# A nanobody against a sigma-70 region 2 domain, round by round

The starting design is a 122-residue nanobody that sits across a mostly helical surface of its target, an RNA polymerase sigma-70 region 2 domain-containing protein from Bacillota. All structures and binding outcomes here are computed, not measured.

Target: MKHSVLSLEEYFIRTGFYDLLPLATEIAENLRFSQEEMSEAVCKVYDKFYRYPPTRNRTAWFGLVFKEKLFEARGDLLSLQSQK

Starting nanobody: EVQLVESGGGVVQPGGSLRLSCAASGFTLSDFINFWYRQAAGIERELIASITRSGTIYYVDSVKGRFTISRDNSENTMYLQMNSLRAEDTGLYYCASQYYDIDDPDGYEDYWGQGTLVTVSS

Co-folded model of the target and the binder:
């Protein structure tokens, strides 16, 4: 919470995935993830994209990776809460 | 025979209004995520507005409060109402539709229109 001052849209703009924000929203709403989890997830997607850019359809790749990163983000946020 | 056809572009004075239409055939718009893009000369294509299957709408900051995306499912048509137009809104406006199956990534589909030109000049 206090480490993020950017809006969800700003995270998607800065990572270069703003065009995929509607898809990301569809995925997160269907799986019942929060906007905070989405913000964390897109940063994790960016890290993977930078290191291992897709060689195939960017949208299909994003959908799979973003779904995976949503679960990782939830785990990370729960770990931060348990430290307190 | 899948098609997206934009219409409604034209020449308009600053401060004016235009309404763009995007008519779909060969598929149902409301089963897809729908987008408006624009492209000014010498610049990469820019997403400006979108509407998800559930109806969640996004706009870029430069058009918020001035542009309105909407969808008429009975007409299988999407619209972009553009008000308070500025010179920087000049460009070629495209509609696009994207289908993504969360359980089968190979079920992805991506359709584009040819574009309709909007010129804002005095």
């Amino acid at each position: 919470m206090k480490h993020s001052v950017l809006s969800l849209e700003e995270y998607f703009i800065r990572t270069g995935f703003y065009d995929l924000l509607p898809l990301a929203t569809e995925i997160a709403e269907n799986l019942r993830f929060s906007q905070e989890e989405m913000s964390e997830a897109v940063c994790k997607v960016y890290d993977k994209f930078y290191r291992y850019p897709p060689t195939r359809n960017r949208t299909a790749w994003f959908g799979l990776v973003f779904k995976e990163k949503l679960f990782e983000a939830r785990g990370d946020l729960l770990s931060l809460q348990s430290q307190k | 025979e899948v098609q997206l056809v934009e219409s409604g572009g034209g020449v308009v004075q600053p401060g004016g209004s235009l309404r763009l239409s995007c008519a779909a055939s060969g598929f149902t718009l409301s089963d897809f995520i729908n987008f408006w893009y624009r492209q000014a000369a010498g610049i990469e294509r820019e997403l400006i507005a979108s509407i998800t299957r559930s109806g969640t709408i996004y706009y870029v900051d430069s058009v918020k409060g001035r542009f309105t995306i909407s969808r008429d499912n009975s007409e299988n048509t999407m619209y972009l109402q553009m008000n308070s137009l500025r010179a920087e809104d000049t460009g070629l406006y495209y509609c696009a539709s994207q289908y993504y199956d969360i359980d089968d990534p190979d079920g992805y589909e991506d359709y584009w229109g040819q574009g309709t030109l909007v010129t804002v000049s005095s």

Numbering is sequential along each chain, not an antibody scheme. CDR1 and CDR2 surround target P22, and CDR2 also hydrogen-bonds to target Y18, T25, E26 and E29. CDR3 covers the target's hydrophobic L23, I27, L31 and L64 and reaches its N57 and T59. Each round modifies the best design so far, called the parent.

## Round 1: Y100->W + Y108->L

Binder Y100 rests against target L23, I27 and G63 and hydrogen-bonds to the L64 backbone, while binder Y108 touches target N57 and T59. The variant ranks worse than the starting design, which remains the parent. It cannot be placed reliably on the target, so contacts offer no explanation.

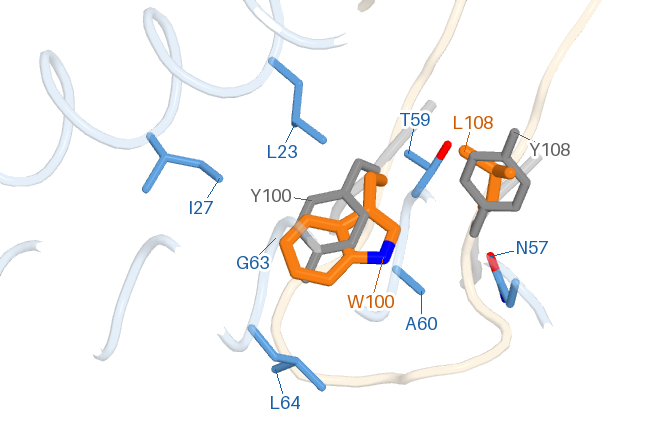
Y100->W + Y108->L, with old side chains gray, new ones orange, and target residues including L23, I27 and N57 blue. These views use one predicted model apiece and draw its polar contacts as dashes; the text goes by what most predictions agree on, which may be fewer bonds.

## Round 2: Y58->H + Y108->N

In CDR2, Y58 lies over target L21, P22 and T25, hydrogen-bonding to the last. In CDR3, Y108 leans on target N57 and T59. This pair ranks far better and becomes the parent.

H58 keeps target L21 and the T25 bond. N108 keeps target T59 and adds a hydrogen bond to N57, although binder Y100 loses its bond to target L64. A small amide plausibly suits this polar patch, but neither substitution is tested alone.

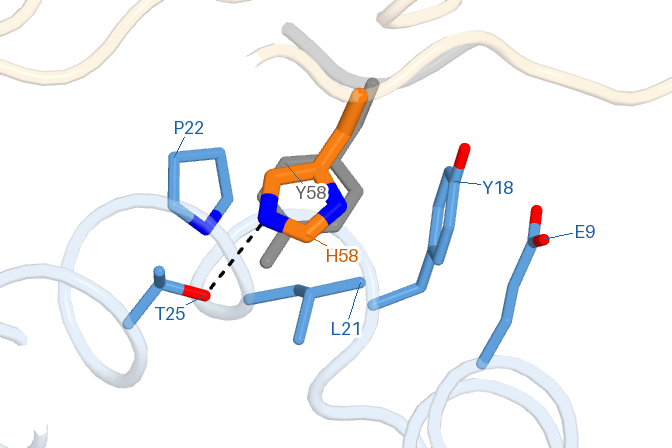
Y58->H beside target L21, P22 and T25.

## Round 3: H58->R + Q98->L + Y100->T

Binder H58 contacts target L21 and T25. In CDR3, Q98 grazes target L23 and T59, and Y100 spans target L23, I27, T59 and G63. The result underperforms the parent by a wide margin in silico.

R58 gains a salt bridge to target E9, and L98 settles against target L23 and T59. However, T100 reaches only target L23, and binder N108 loses its contacts. Those CDR3 losses probably outweigh the gains.

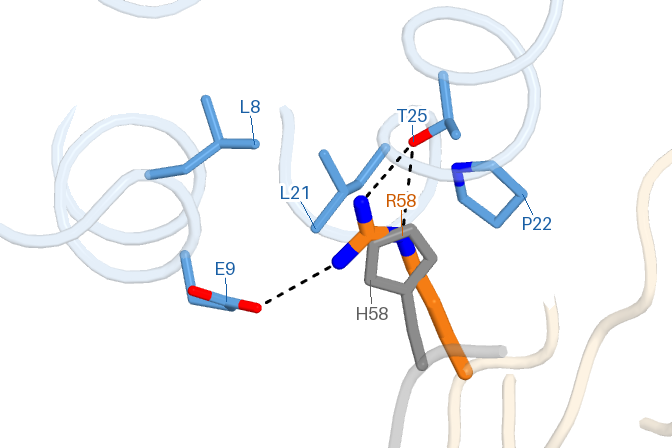
H58->R with target E9, L21 and T25.

## Round 4: Y100->T + D106->E

Binder Y100 bridges target L23, I27, T59 and G63, and D106, also in CDR3, forms a salt bridge with target R56. Changing both ranks far worse. T100 retains only target L23 and T59, and E106 finds no lasting partner. Threonine seems too short to replace the ring, and keeping the negative charge does not preserve the salt bridge.

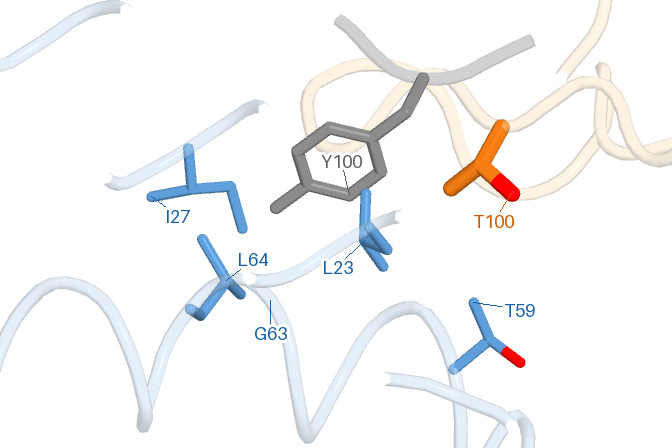
Y100->T among target L23, I27, T59 and G63.

## Round 5: Y100->T + N108->Y

Binder Y100 covers the patch around target L23 and I27, while binder N108 hydrogen-bonds to target N57. In silico, the variant underperforms heavily. No dependable binding geometry emerges, though losing both interactions is a plausible cause.

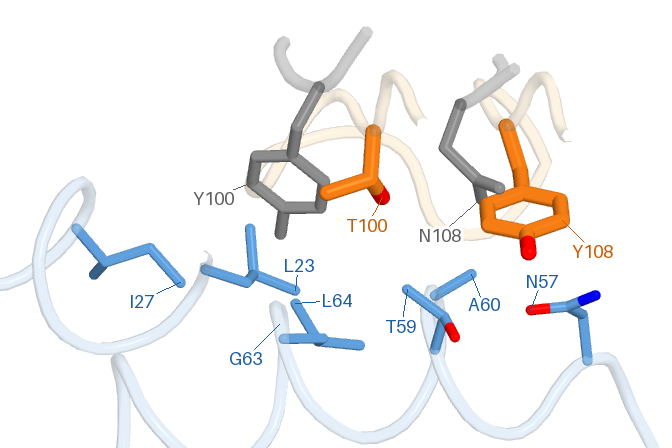
Y100->T + N108->Y near target L23, I27, N57 and T59.

## Round 6: F35->T + S50->V + N108->V

F35 in CDR1 and S50 in CDR2 both touch target P22, and binder N108 meets target N57 and T59. The trio ranks far worse, and its placement is uncertain. Valine cannot make asparagine's side-chain hydrogen bond, but the changes around target P22 could matter as much.

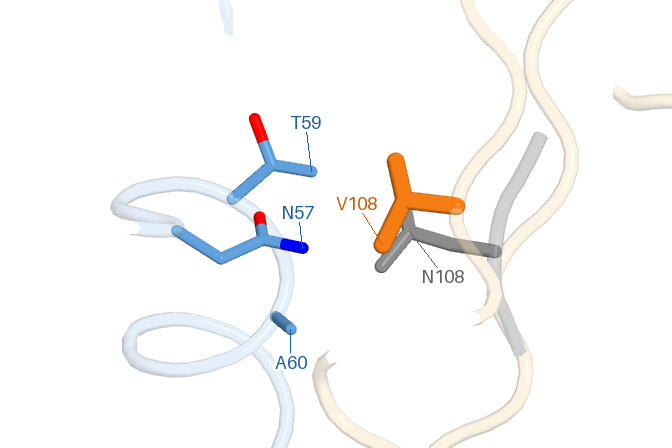
N108->V next to target N57, T59 and A60.

## Round 7: I33->L + F35->Y + I102->M

In CDR1, I33 touches target P22, L23 and E26, and F35 touches target P22. I102 in CDR3 contacts target L31 and K67. This variant outperforms the parent in silico, and all three substitutions carry forward.

L33 and Y35 both rest on target P22, while M102 lies against target I27 and L31. Flexible methionine may fit that hydrophobic surface better, though its share of the gain is unknown.

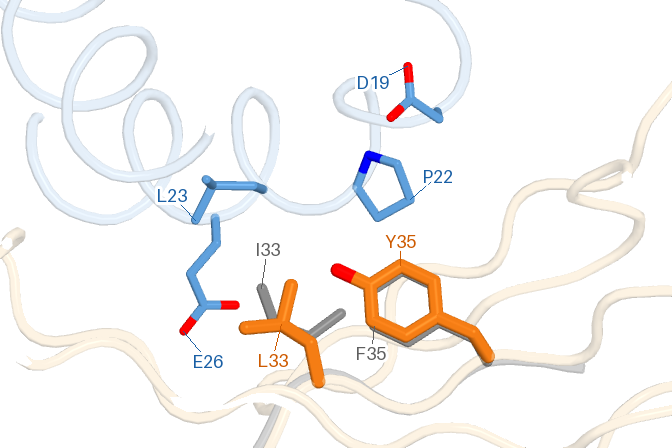
I33->L + F35->Y around target D19, P22, L23 and E26.

## Round 8: H58->R + Y100->R

In the new parent, H58 touches target L21 and P22 and hydrogen-bonds to T25, while Y100 sits on target L23, I27 and T59. The double arginine ranks far worse and yields no trustworthy complex. Putting a charge against the target's leucine and isoleucine is one likely cost.

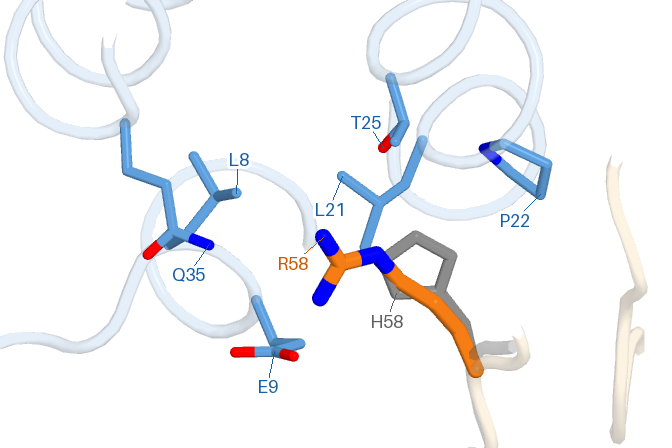
H58->R, laid onto the parent's pose, near target E9, L21, P22 and T25.

## Round 9: L33->I + T52->Y

Binder L33 contacts target P22, and T52 in CDR2 fits against target P22 and T25. These substitutions underperform sharply in silico. The binding mode is unresolved, so crowding by the much larger tyrosine is only a guess.

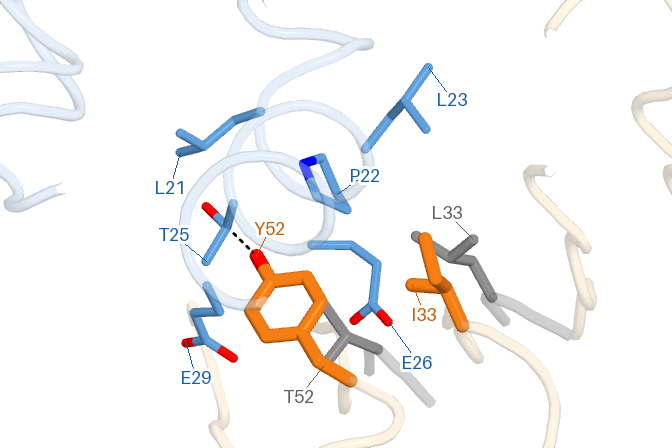
L33->I + T52->Y by target P22, L23 and T25.

## Round 10: T56->A + Y100->G

T56 in CDR2 touches target T25 and hydrogen-bonds to E29, and binder Y100 covers target L23, I27 and T59. Trimming both ranks far worse, with no convincing placement. Removing a hydroxyl and an entire aromatic side chain presumably gives up too much interface.

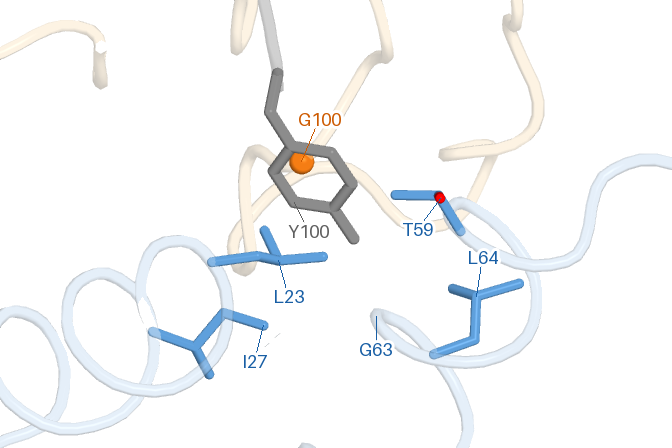
Y100->G facing target L23, I27 and T59.

## Round 11: T56->R + Y100->W

Here the same positions grow: binder T56, beside target T25 and E29, and binder Y100, on target L23, I27 and T59. This variant also ranks far worse, and its geometry is unclear. Tryptophan appears in round 1 too, suggesting that an aromatic ring alone may not suffice, although both variants carry another substitution.

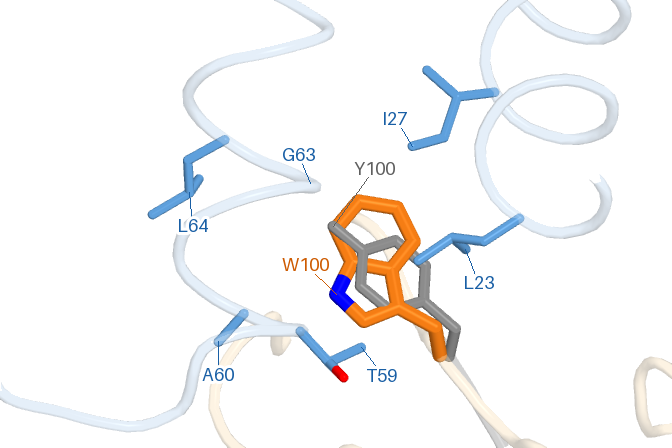
Y100->W amid target L23, I27, T59 and L64.

## Round 12: S50->Q + S54->G + Y59->K

Within CDR2, S50 touches target P22, S54 hydrogen-bonds to target E29, and the Y59 backbone bonds to target Y18. The combination strongly underperforms in silico.

Q50 gains a hydrogen bond to the target Y18 backbone, but G54 and K59 only skim the surface. CDR3 also loses contacts with target I27, L31 and L64. The new bond apparently cannot offset losses across the interface.

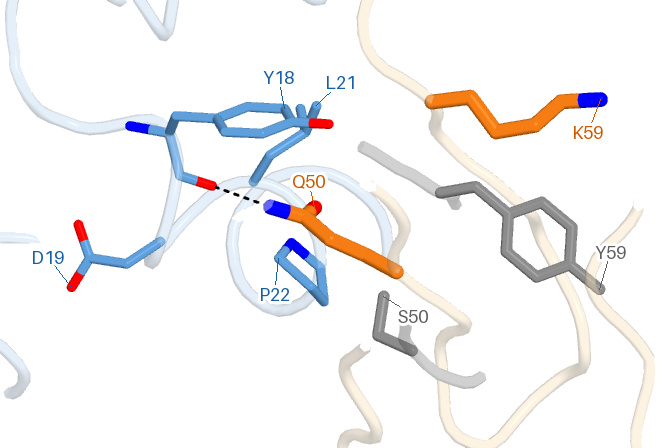
S50->Q + Y59->K alongside target Y18, D19 and P22.

## Round 13: L33->I + H58->Y + N108->F

Binder L33 touches target P22, while binder H58 and N108 hydrogen-bond to target T25 and N57, respectively. Against the parent, the variant ranks far worse.

I33 and Y58 make broader contacts, yet F108 keeps only target T59, which binder Y100 no longer touches. Together with round 2, this suggests that the bond to target N57 matters more than extra packing.

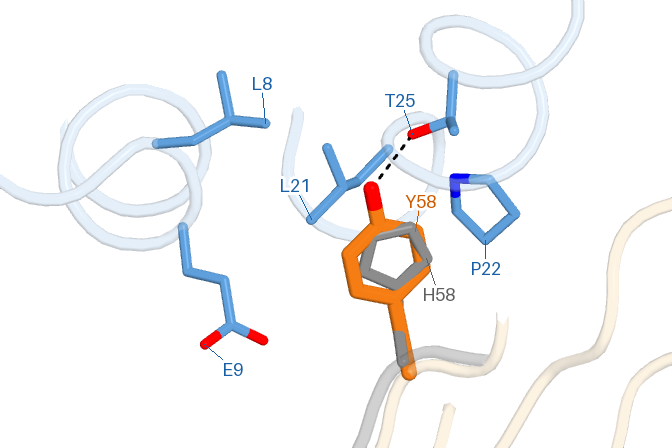
H58->Y over target L21, P22 and T25.

## Round 14: L33->I + T52->I + R53->Y

Binder L33 and T52 flank target P22. R53 in CDR2 holds target E26 through packing, a backbone hydrogen bond and a salt bridge. The design ranks far worse and has no well-defined position on the target. Losing the positive charge may contribute, but the three effects cannot be separated.

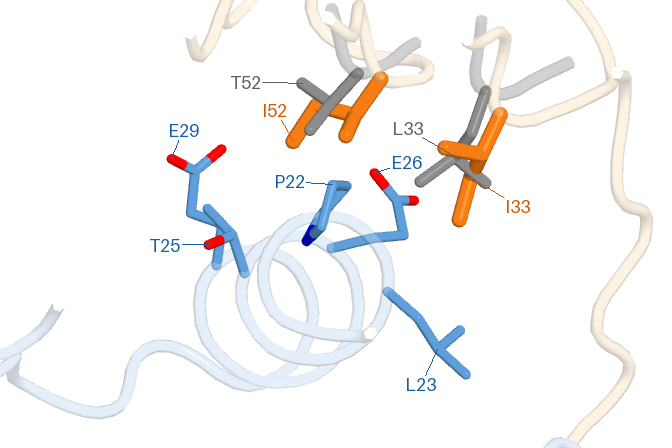
L33->I + T52->I near target P22, T25 and E26.

## Round 15: R53->E + T56->Y

Binder R53 pairs with target E26, and binder T56 contacts target T25 and E29. Replacing them underperforms greatly in silico. The modelled complex is too uncertain to read, but a glutamate facing two target glutamates would be expected to repel them.

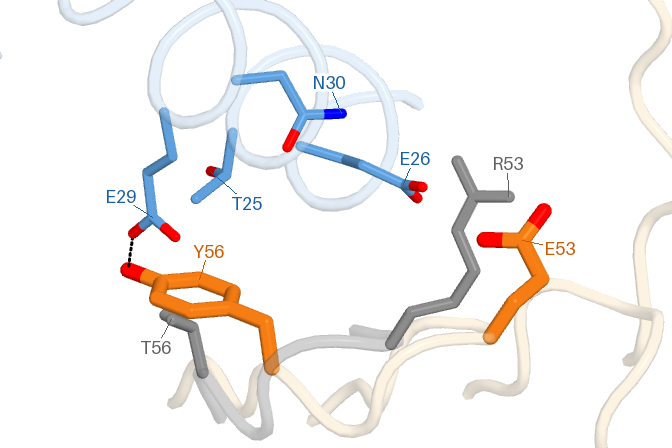
R53->E + T56->Y opposite target T25, E26 and E29.

## Round 16: R53->K + D106->Q

Both binder residues form salt bridges, R53 with target E26 and D106 with target R56. The variant ranks better and replaces the parent.

Neither salt bridge survives. K53 keeps the packing and backbone bond to target E26, while Q106 touches target A60 and hydrogen-bonds to target N57 through both backbone and side chain. That fuller engagement of N57 may explain the gain, though lysine could contribute.

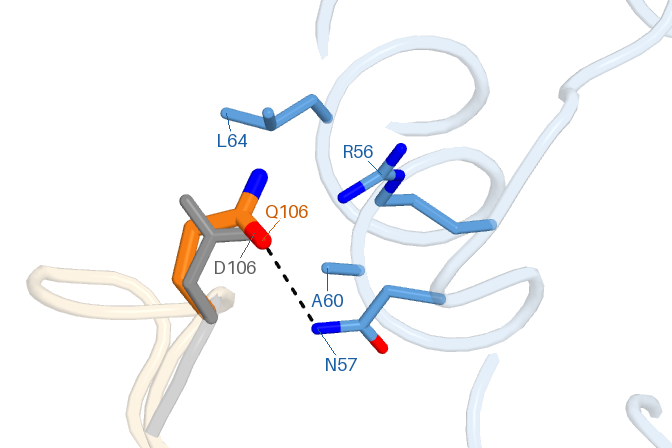
D106->Q with target R56, N57 and A60.

## The best design and what this target favors

The round 16 variant is the overall best and ranks far better than the start. It carries I33->L + F35->Y + R53->K + Y58->H + I102->M + D106->Q + Y108->N, and its interface is predicted with confidence.

Final nanobody: EVQLVESGGGVVQPGGSLRLSCAASGFTLSDFLNYWYRQAAGIERELIASITKSGTIHYVDSVKGRFTISRDNSENTMYLQMNSLRAEDTGLYYCASQYYDMDDPQGNEDYWGQGTLVTVSS

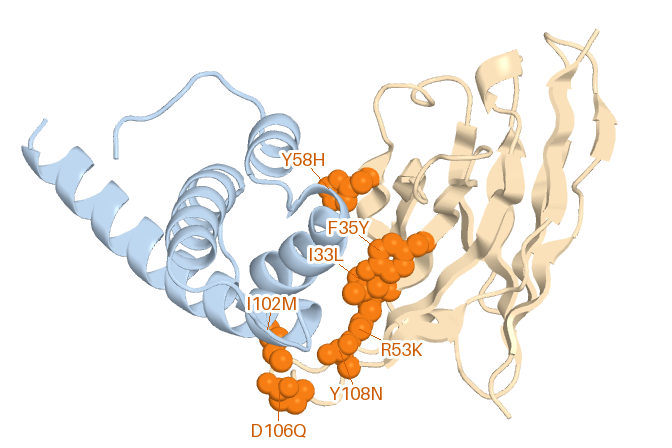
The final complex, with the target pale blue, the binder pale orange, and side chains that differ from the start as orange spheres.

Because substitutions always come in groups, preferences at single positions are inferences. In CDR3, the predictions favor Y100 and a flexible hydrophobic M102 over target L23, I27 and L31, with the neutral amides Q106 and N108 bonding to target N57. Along the target helix from L21 to E29, they favor binder L33 and Y35 for packing, histidine at 58, a positive residue at 53, and small hydroxyl side chains at 50, 52, 54 and 56.

The predictions disfavor variants that replace binder Y100, put hydrophobic residues at 108, enlarge the small CDR2 residues, or place an acid opposite target E26.